# Designing a minibinder against EthD

The target was EthD, an ethyl tert-butyl ether degradation protein from Burkholderiaceae, and the sequence used may represent a single domain. The site considered here was a surface of helices, strands and a loop, mixing nonpolar and charged side chains.

Target sequence: MQLCLFTAAADGGVPAPDVPTLRQAAVDGTGLQQIIVHRAIASATGLDPRISEKSDAPAWVVQWYFDALDALEHAARDGGPIQRALASSLPAPHHAALSTYQVMGVRRYTLAAPAPARDASSRCSYLVTYEGPAQDPHAWLSHYLAHHPPLMRELPGLRELEIYTRVDSATSLPFTRSDAMQRNKVVFDDPAALAVALASPIRDAMRRDFNALPPFAGGTPHCAMHSTYCNLLAQ

The starting binder had 73 residues and three helices, and the model could not place it reliably on the target.

Starting binder: MELLPTSPNISDEEAERNVDWYVDEFRREKRERDGEDATVSPEDEEAARKLLRVYLRRGRGSDLYFAYYLMVF

Modelled complex:
Amino acid sequence: MQLCLFTAAADGGVPAPDVPTLRQAAVDGTGLQQIIVHRAIASATGLDPRISEKSDAPAWVVQWYFDALDALEHAARDGGPIQRALASSLPAPHHAALSTYQVMGVRRYTLAAPAPARDASSRCSYLVTYEGPAQDPHAWLSHYLAHHPPLMRELPGLRELEIYTRVDSATSLPFTRSDAMQRNKVVFDDPAALAVALASPIRDAMRRDFNALPPFAGGTPHCAMHSTYCNLLAQ
Amino acid sequence: MELLPTSPNISDEEAERNVDWYVDEFRREKRERDGEDATVSPEDEEAARKLLRVYLRRGRGSDLYFAYYLMVF
């Protein structure tokens, strides 16, 4: 079972953690398997023809992957390696007020196309958040999981598909806790590949499925990102 | 779904009986959804069992539903 801690900042004046700082957290953080740094694409307005409104996207997102909830909670403890890595990127106290975190379970989908042989350290990701709440959270998530990922798998050029669901956690970072009911990520080689996928005919079926979702509140921010994989050699 | 009682003081014996009950229930739902030959990977079942043990002690619905989704979907 794989878990992901999302840490994000809304303001571009809050610097993303750098690679050396993240690598130190990996050395100090037992059970940390992967780190991905996402930075918002500055000219993403209009990239998705199915999304008509500009969303309040975070300037950056870091995903911290673990195999065990206990390991995640220990790494994220007060004075722990995650807080130390994030503190180096948040030199002013007011930056914590602009930062969020959420612990989620990861469902990775196997794709038919083999992984490319080229360098996979840099990608383009489309991060989607369903803020919620749903009137019936179980009905909502069951419908989503049954109908939406099969359509997402048909996106041309798709390299990775992950679905994230809430996990109860004792984690308490000194940031605002995010409470999204569901997140997902689709990954492509570059922004041009993402643009082709977002304009593809399968998006009509995806929009129809979205409109058929059981009743829910909250926004669904869609964020195009430059993604850097800070690969942690098999720990 | 029918919910069994939770308690921070649940005995290990009762906790394991309740985990087994949920796993059997989720296996039945998997077969109902995907057919009689459908199975759950050992990794997904192990993860679901860990989440169910946490649920039974903490009473948080999100742990139960994630275990359910790992086994059924």

All structures and binding outcomes here were computed, and none was checked by experiment. Each round altered the best design so far, called the template, and was judged against it.

## The binder's helices and loops

Round 1 put leucine in place of Ala15, in the binder's first helix, and the model rated the variant less likely to bind. Leucine offers more nonpolar surface, but neither version had a dependable pose in which to assess it.

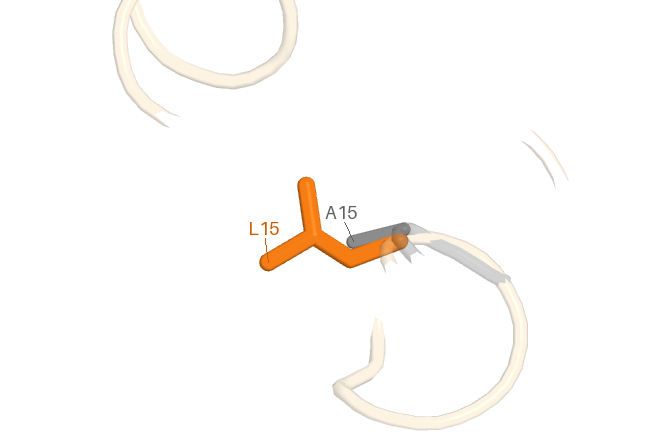
Leucine replacing Ala15, with no target residue near enough to draw; in close-ups, old side chains are gray, new ones orange and target residues blue. Only one of the repeated predictions is pictured each time, with dashes for its possible hydrogen bonds; the text counts only contacts that most of the models share.

Round 2 tried glutamate in place of Pro42, in the second helix. Binding became less likely, by the model. A rigid residue had given way to a flexible, charged one, and the placement stayed uncertain.

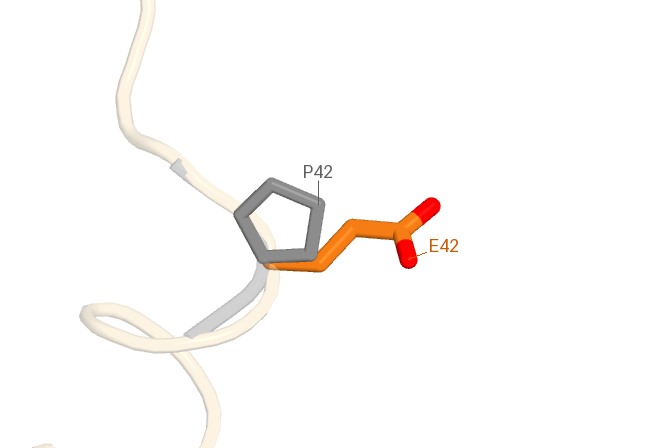
Glutamate replacing Pro42, with no target residue close enough to show.

In round 3, phenylalanine in place of Tyr65, in the third helix, lowered the predicted chance of binding. The ring remained and its hydroxyl was gone, but there were no trustworthy contacts to explain the result.

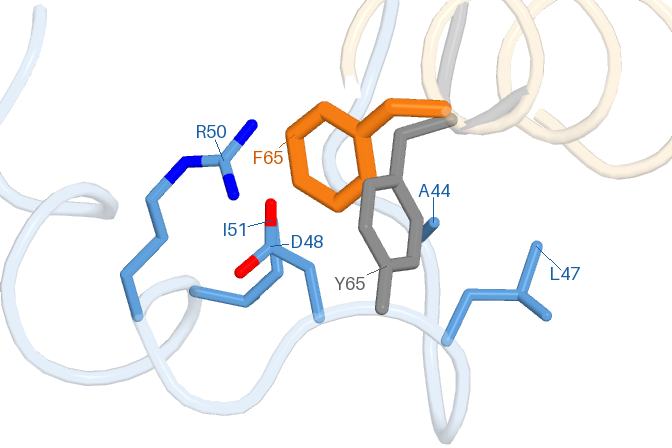
Phenylalanine replacing Tyr65, with target Ala44, Leu47, Asp48, Arg50 and Ile51.

Round 4 combined lysine in place of Glu32, in the first helix, with asparagine in place of Arg60, in the loop before the third. The pair was predicted to be less likely to bind. One charge was reversed and another removed without the binder finding a definite site.

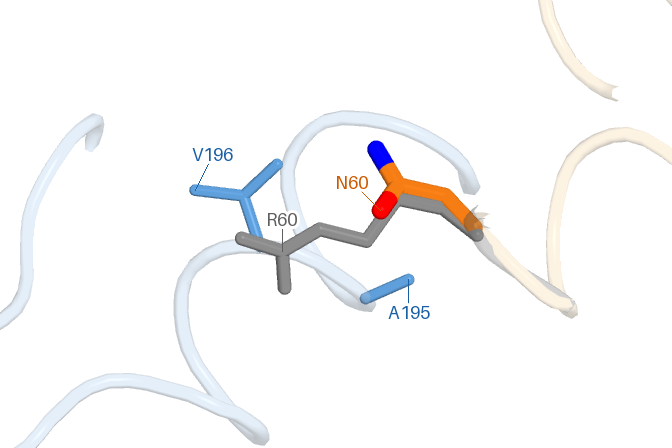
Asparagine replacing Arg60, with target Ala195 and Val196.

Round 5 introduced valine in place of Ala48 and threonine in place of Val54, both in the second helix, and the modelled prospect of binding fell. Both new residues branch close to the backbone, which helices tend to disfavor, though the unresolved pose left the cause open.

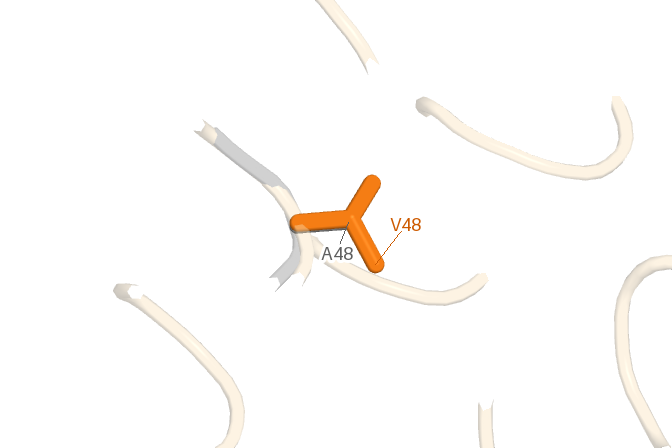
Valine replacing Ala48, with no target residue in drawing range.

Round 6 put glutamate in place of Asp12 and again leucine in place of Ala15. This variant was less likely to bind, by the model. Both residues generally suit a helix, yet no clear interface emerged.

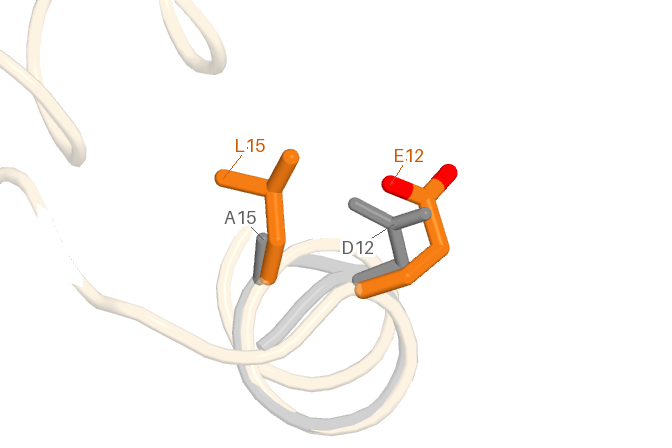
Glutamate replacing Asp12 and leucine replacing Ala15, with no target residue close by.

With alanine in place of Arg60, round 7 made binding less likely in the prediction. Removing the loop's long, positive side chain left the docking unsettled.

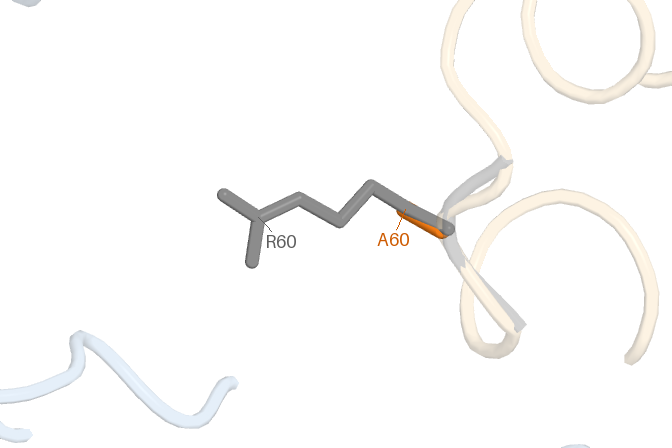
Alanine replacing Arg60, with no target residue near enough to appear.

Round 8 tested valine in place of Ala47, in the second helix, and the model judged binding less likely. The extra bulk could not be tied to any reliable contact.

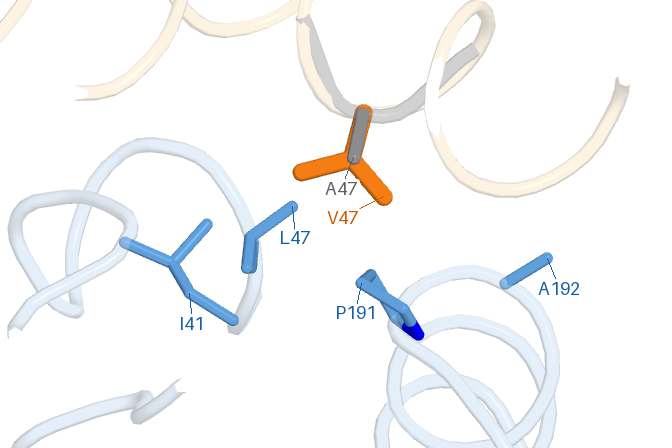
Valine replacing Ala47, with target Ile41, Leu47, Pro191 and Ala192.

In round 9, arginine in place of Phe73, the binder's last residue, reduced the computed likelihood of binding. Exchanging an aromatic ring for a positive charge gave no credible pose, and the starting design remained the template.

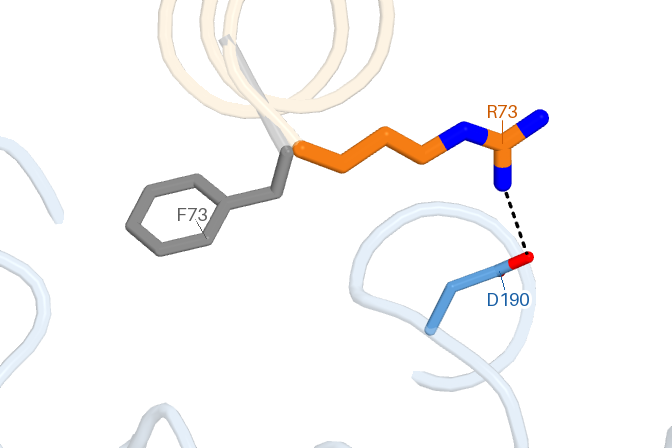
Arginine replacing Phe73, with target Asp190.

## The third helix and the loop before it

Round 10 put glutamate in place of Ser62, in the third helix. By the model, the design was far more likely to bind, and it became the template. The binder now had a well-defined pose, with Glu62 lying against target Arg166 and Val167. The longer side chain may have reached surface that serine could not, and its charge may have suited the nearby arginine, although no salt bridge was seen. It also sat close to the like charge of target Asp168, apparently a tolerable cost.

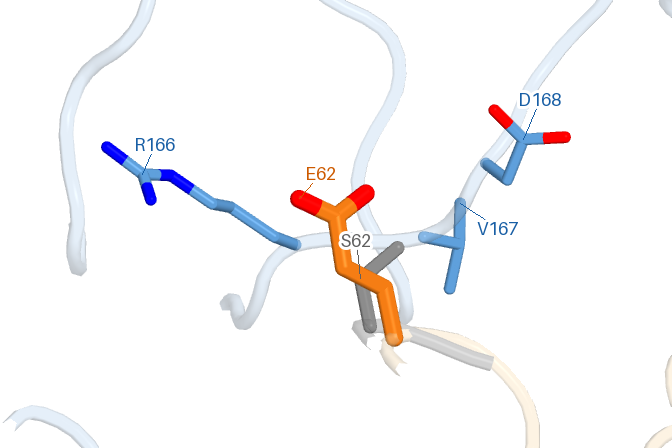
Glutamate replacing Ser62, with target Arg166, Val167 and Asp168.

Round 11 tried asparagine in place of Arg60 on this template, and predicted binding became far less likely. Arg60 had rested against target Asp168 and formed a salt bridge with it, whereas Asn60 held no lasting contact. The pose shifted, and binder Asp63 no longer lay near Asp168. In this template, the arginine may have offset the crowding of three acids: binder Glu62 and Asp63 and target Asp168.

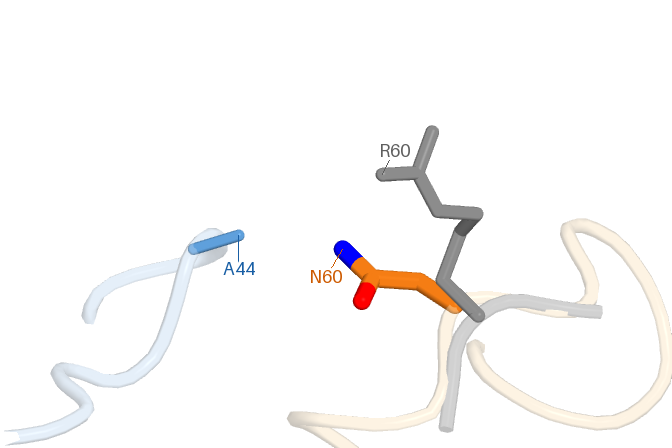
Asparagine replacing Arg60, with target Ala44.

## Across the contact surface

Round 12 placed tryptophan in place of Leu51 and lysine in place of Arg58, both in the second helix. The model found this variant far less likely to bind. Leu51 had leaned on target Met1 and Arg58 had formed a salt bridge with target Glu73, but the variant had no secure pose. Tryptophan may have been too bulky, or lysine too short to preserve the bridge; the round could not separate the two.

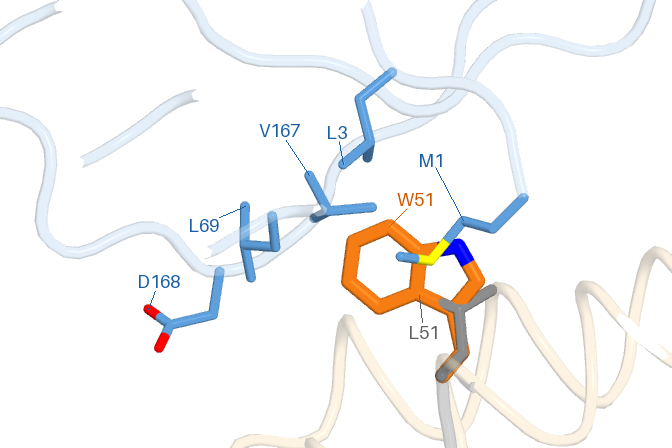
Tryptophan replacing Leu51, with target Met1, Leu3, Leu69, Val167 and Asp168.

Round 13 paired lysine in place of Arg33, in the first helix, with methionine in place of Phe73. The computed chance of binding dropped sharply. Arg33 had only grazed target Ala146, while Phe73 had covered target Ser142, Leu145 and Ala146 and made a backbone hydrogen bond to target Arg107. The defined pose disappeared. Losing the broad ring was a plausible cause, but neither change was tested alone.

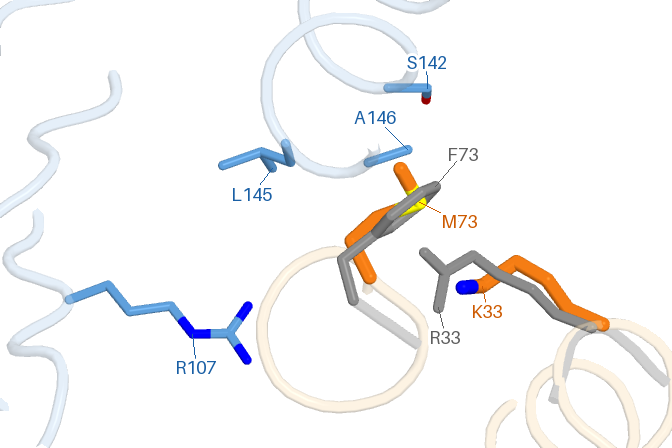
Methionine replacing Phe73 and lysine replacing Arg33, with target Arg107, Ser142, Leu145 and Ala146.

In round 14, lysine in place of Glu62 and serine in place of Tyr65 left the binder far less likely to bind, by the model. Glu62's contacts with target Arg166 and Val167 and Tyr65's contact with target His138 gave way to an uncertain placement. A positive charge beside Arg166 could have been repelled, and serine could hardly fill the space of a ring. Either or both may have mattered.

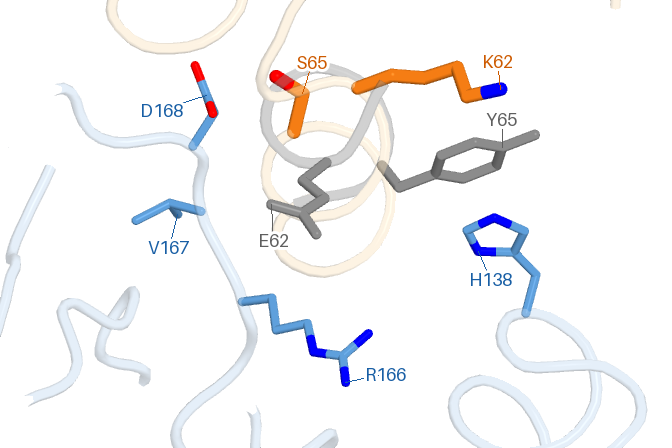
Lysine replacing Glu62 and serine replacing Tyr65, with target His138, Arg166, Val167 and Asp168.

Round 15 tested threonine in place of Val54 by itself, and the model considered binding far less likely. Val54 had only brushed target Leu69, yet the variant could not be placed reliably. So light a contact did not explain the loss, though a hydroxyl might have disturbed nonpolar packing there or within the binder.

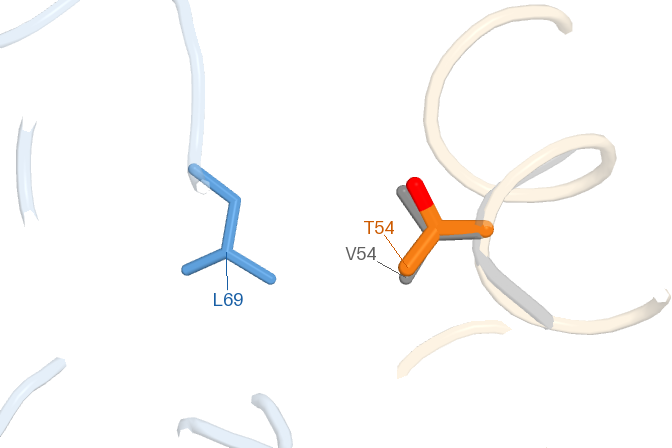
Threonine replacing Val54, with target Leu69.

## Around the target's Asp168 loop

Round 16 put leucine in place of Asp63, in the third helix, making the design far less likely to bind in the model. Despite their like charges, Asp63 had made a hydrogen bond to the backbone of target Asp168. Leucine's side chain cannot make that bond, and with Arg60 still present, no dependable pose remained.

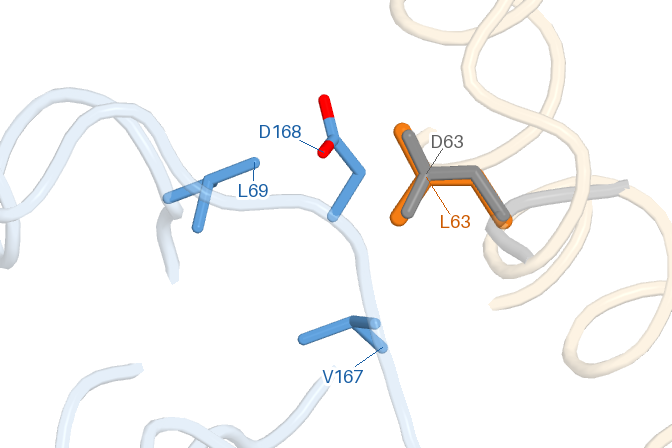
Leucine replacing Asp63, with target Leu69, Val167 and Asp168.

Round 17 used methionine in place of Ala47 and serine in place of Arg60. The predicted likelihood of binding fell steeply. Ala47 had sat against target Met1 and Arg60 had paired with target Asp168, but the variant's position was unresolved. Methionine may have crowded the target's N terminus, while serine gave up the salt bridge, so the blame could not be assigned.

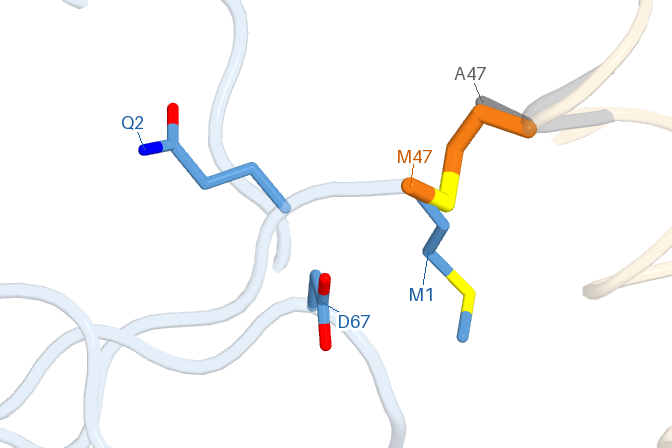
Methionine replacing Ala47, with target Met1, Gln2 and Asp67.

Round 18 combined asparagine in place of Arg60 with leucine in place of Asp63. This design was more likely to bind, by the model, and became the template. The salt bridge was gone, but Asn60 lay against target Asp168 and made a hydrogen bond to its backbone. Leu63 exchanged aspartate's hydrogen bond and charge repulsion for nonpolar contact with target Leu69 and Val167. Binder Glu62 also gained a hydrogen bond to the Asp168 backbone.

Each change alone had been a large predicted setback on the same template, so the benefit belonged to the pair. One reading is that removing Asp63 made arginine's positive charge dispensable, while Asn60 and Glu62 took over the backbone bonding that leucine could not provide.

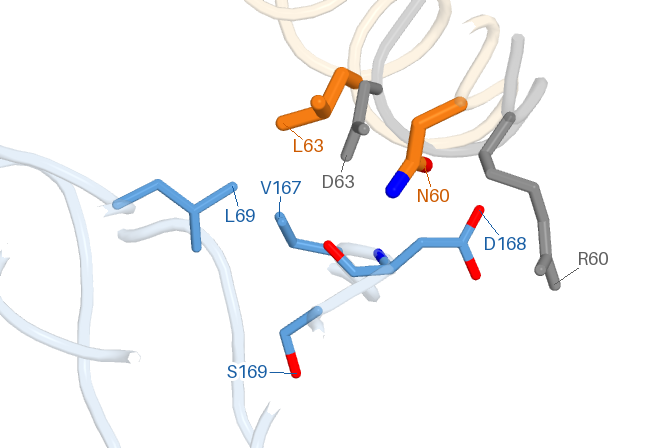
Leucine replacing Asp63 and asparagine replacing Arg60, with target Leu69, Val167, Asp168 and Ser169.

## What the target asked of a binder

The best design came from round 18 and carried Asn60, Glu62 and Leu63. It had a confidently modelled interface and was predicted to be far more likely to bind than the start.

Final binder: MELLPTSPNISDEEAERNVDWYVDEFRREKRERDGEDATVSPEDEEAARKLLRVYLRRGNGELLYFAYYLMVF

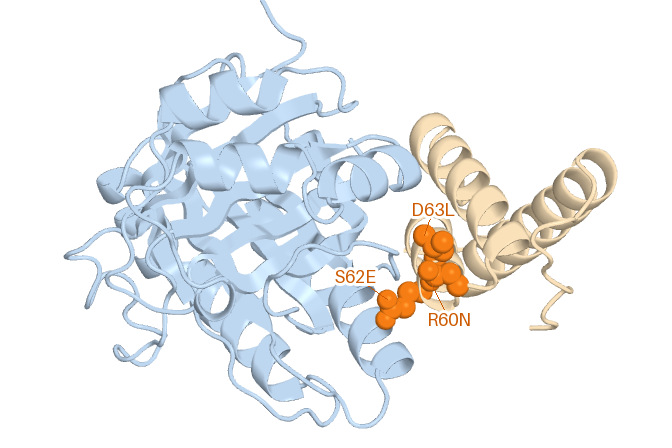
The final complex, with the target pale blue, the binder pale orange and the side chains that differ from the start as orange spheres.

The predictions favored a close fit around target Arg166, Val167 and Asp168. Glutamate at binder position 62 gave the largest gain. Beside it, they preferred a neutral hydrogen-bonding residue at 60 together with a nonpolar one at 63, facing target Leu69 and Val167. Arginine with aspartate was the runner-up, and mixing the two pairings was strongly disfavored.

Aromatic and nonpolar binder residues carried much of the remaining modelled interface. Tyr65 met target His138, Phe66 covered target Gly105 and Val106, and Leu70 lay against target Arg107. Tyr69 made a hydrogen bond to target His138 and touched Leu141 and Leu145, while Phe73 covered target Ser142, Leu145 and Ala146. Both also made backbone hydrogen bonds to Arg107. Positions 66, 69 and 70 were never varied, so their support came from the structure alone.

In the second helix, the predictions favored keeping a small Ala47 by target Gln2, a nonpolar Val54, and Arg58 for its salt bridge to target Glu73. They argued against a polar residue at 54 and, less certainly because the changes came in pairs, against extra bulk at 47 or 51, lysine at 58 or 62, and losing the rings at 65 or 73.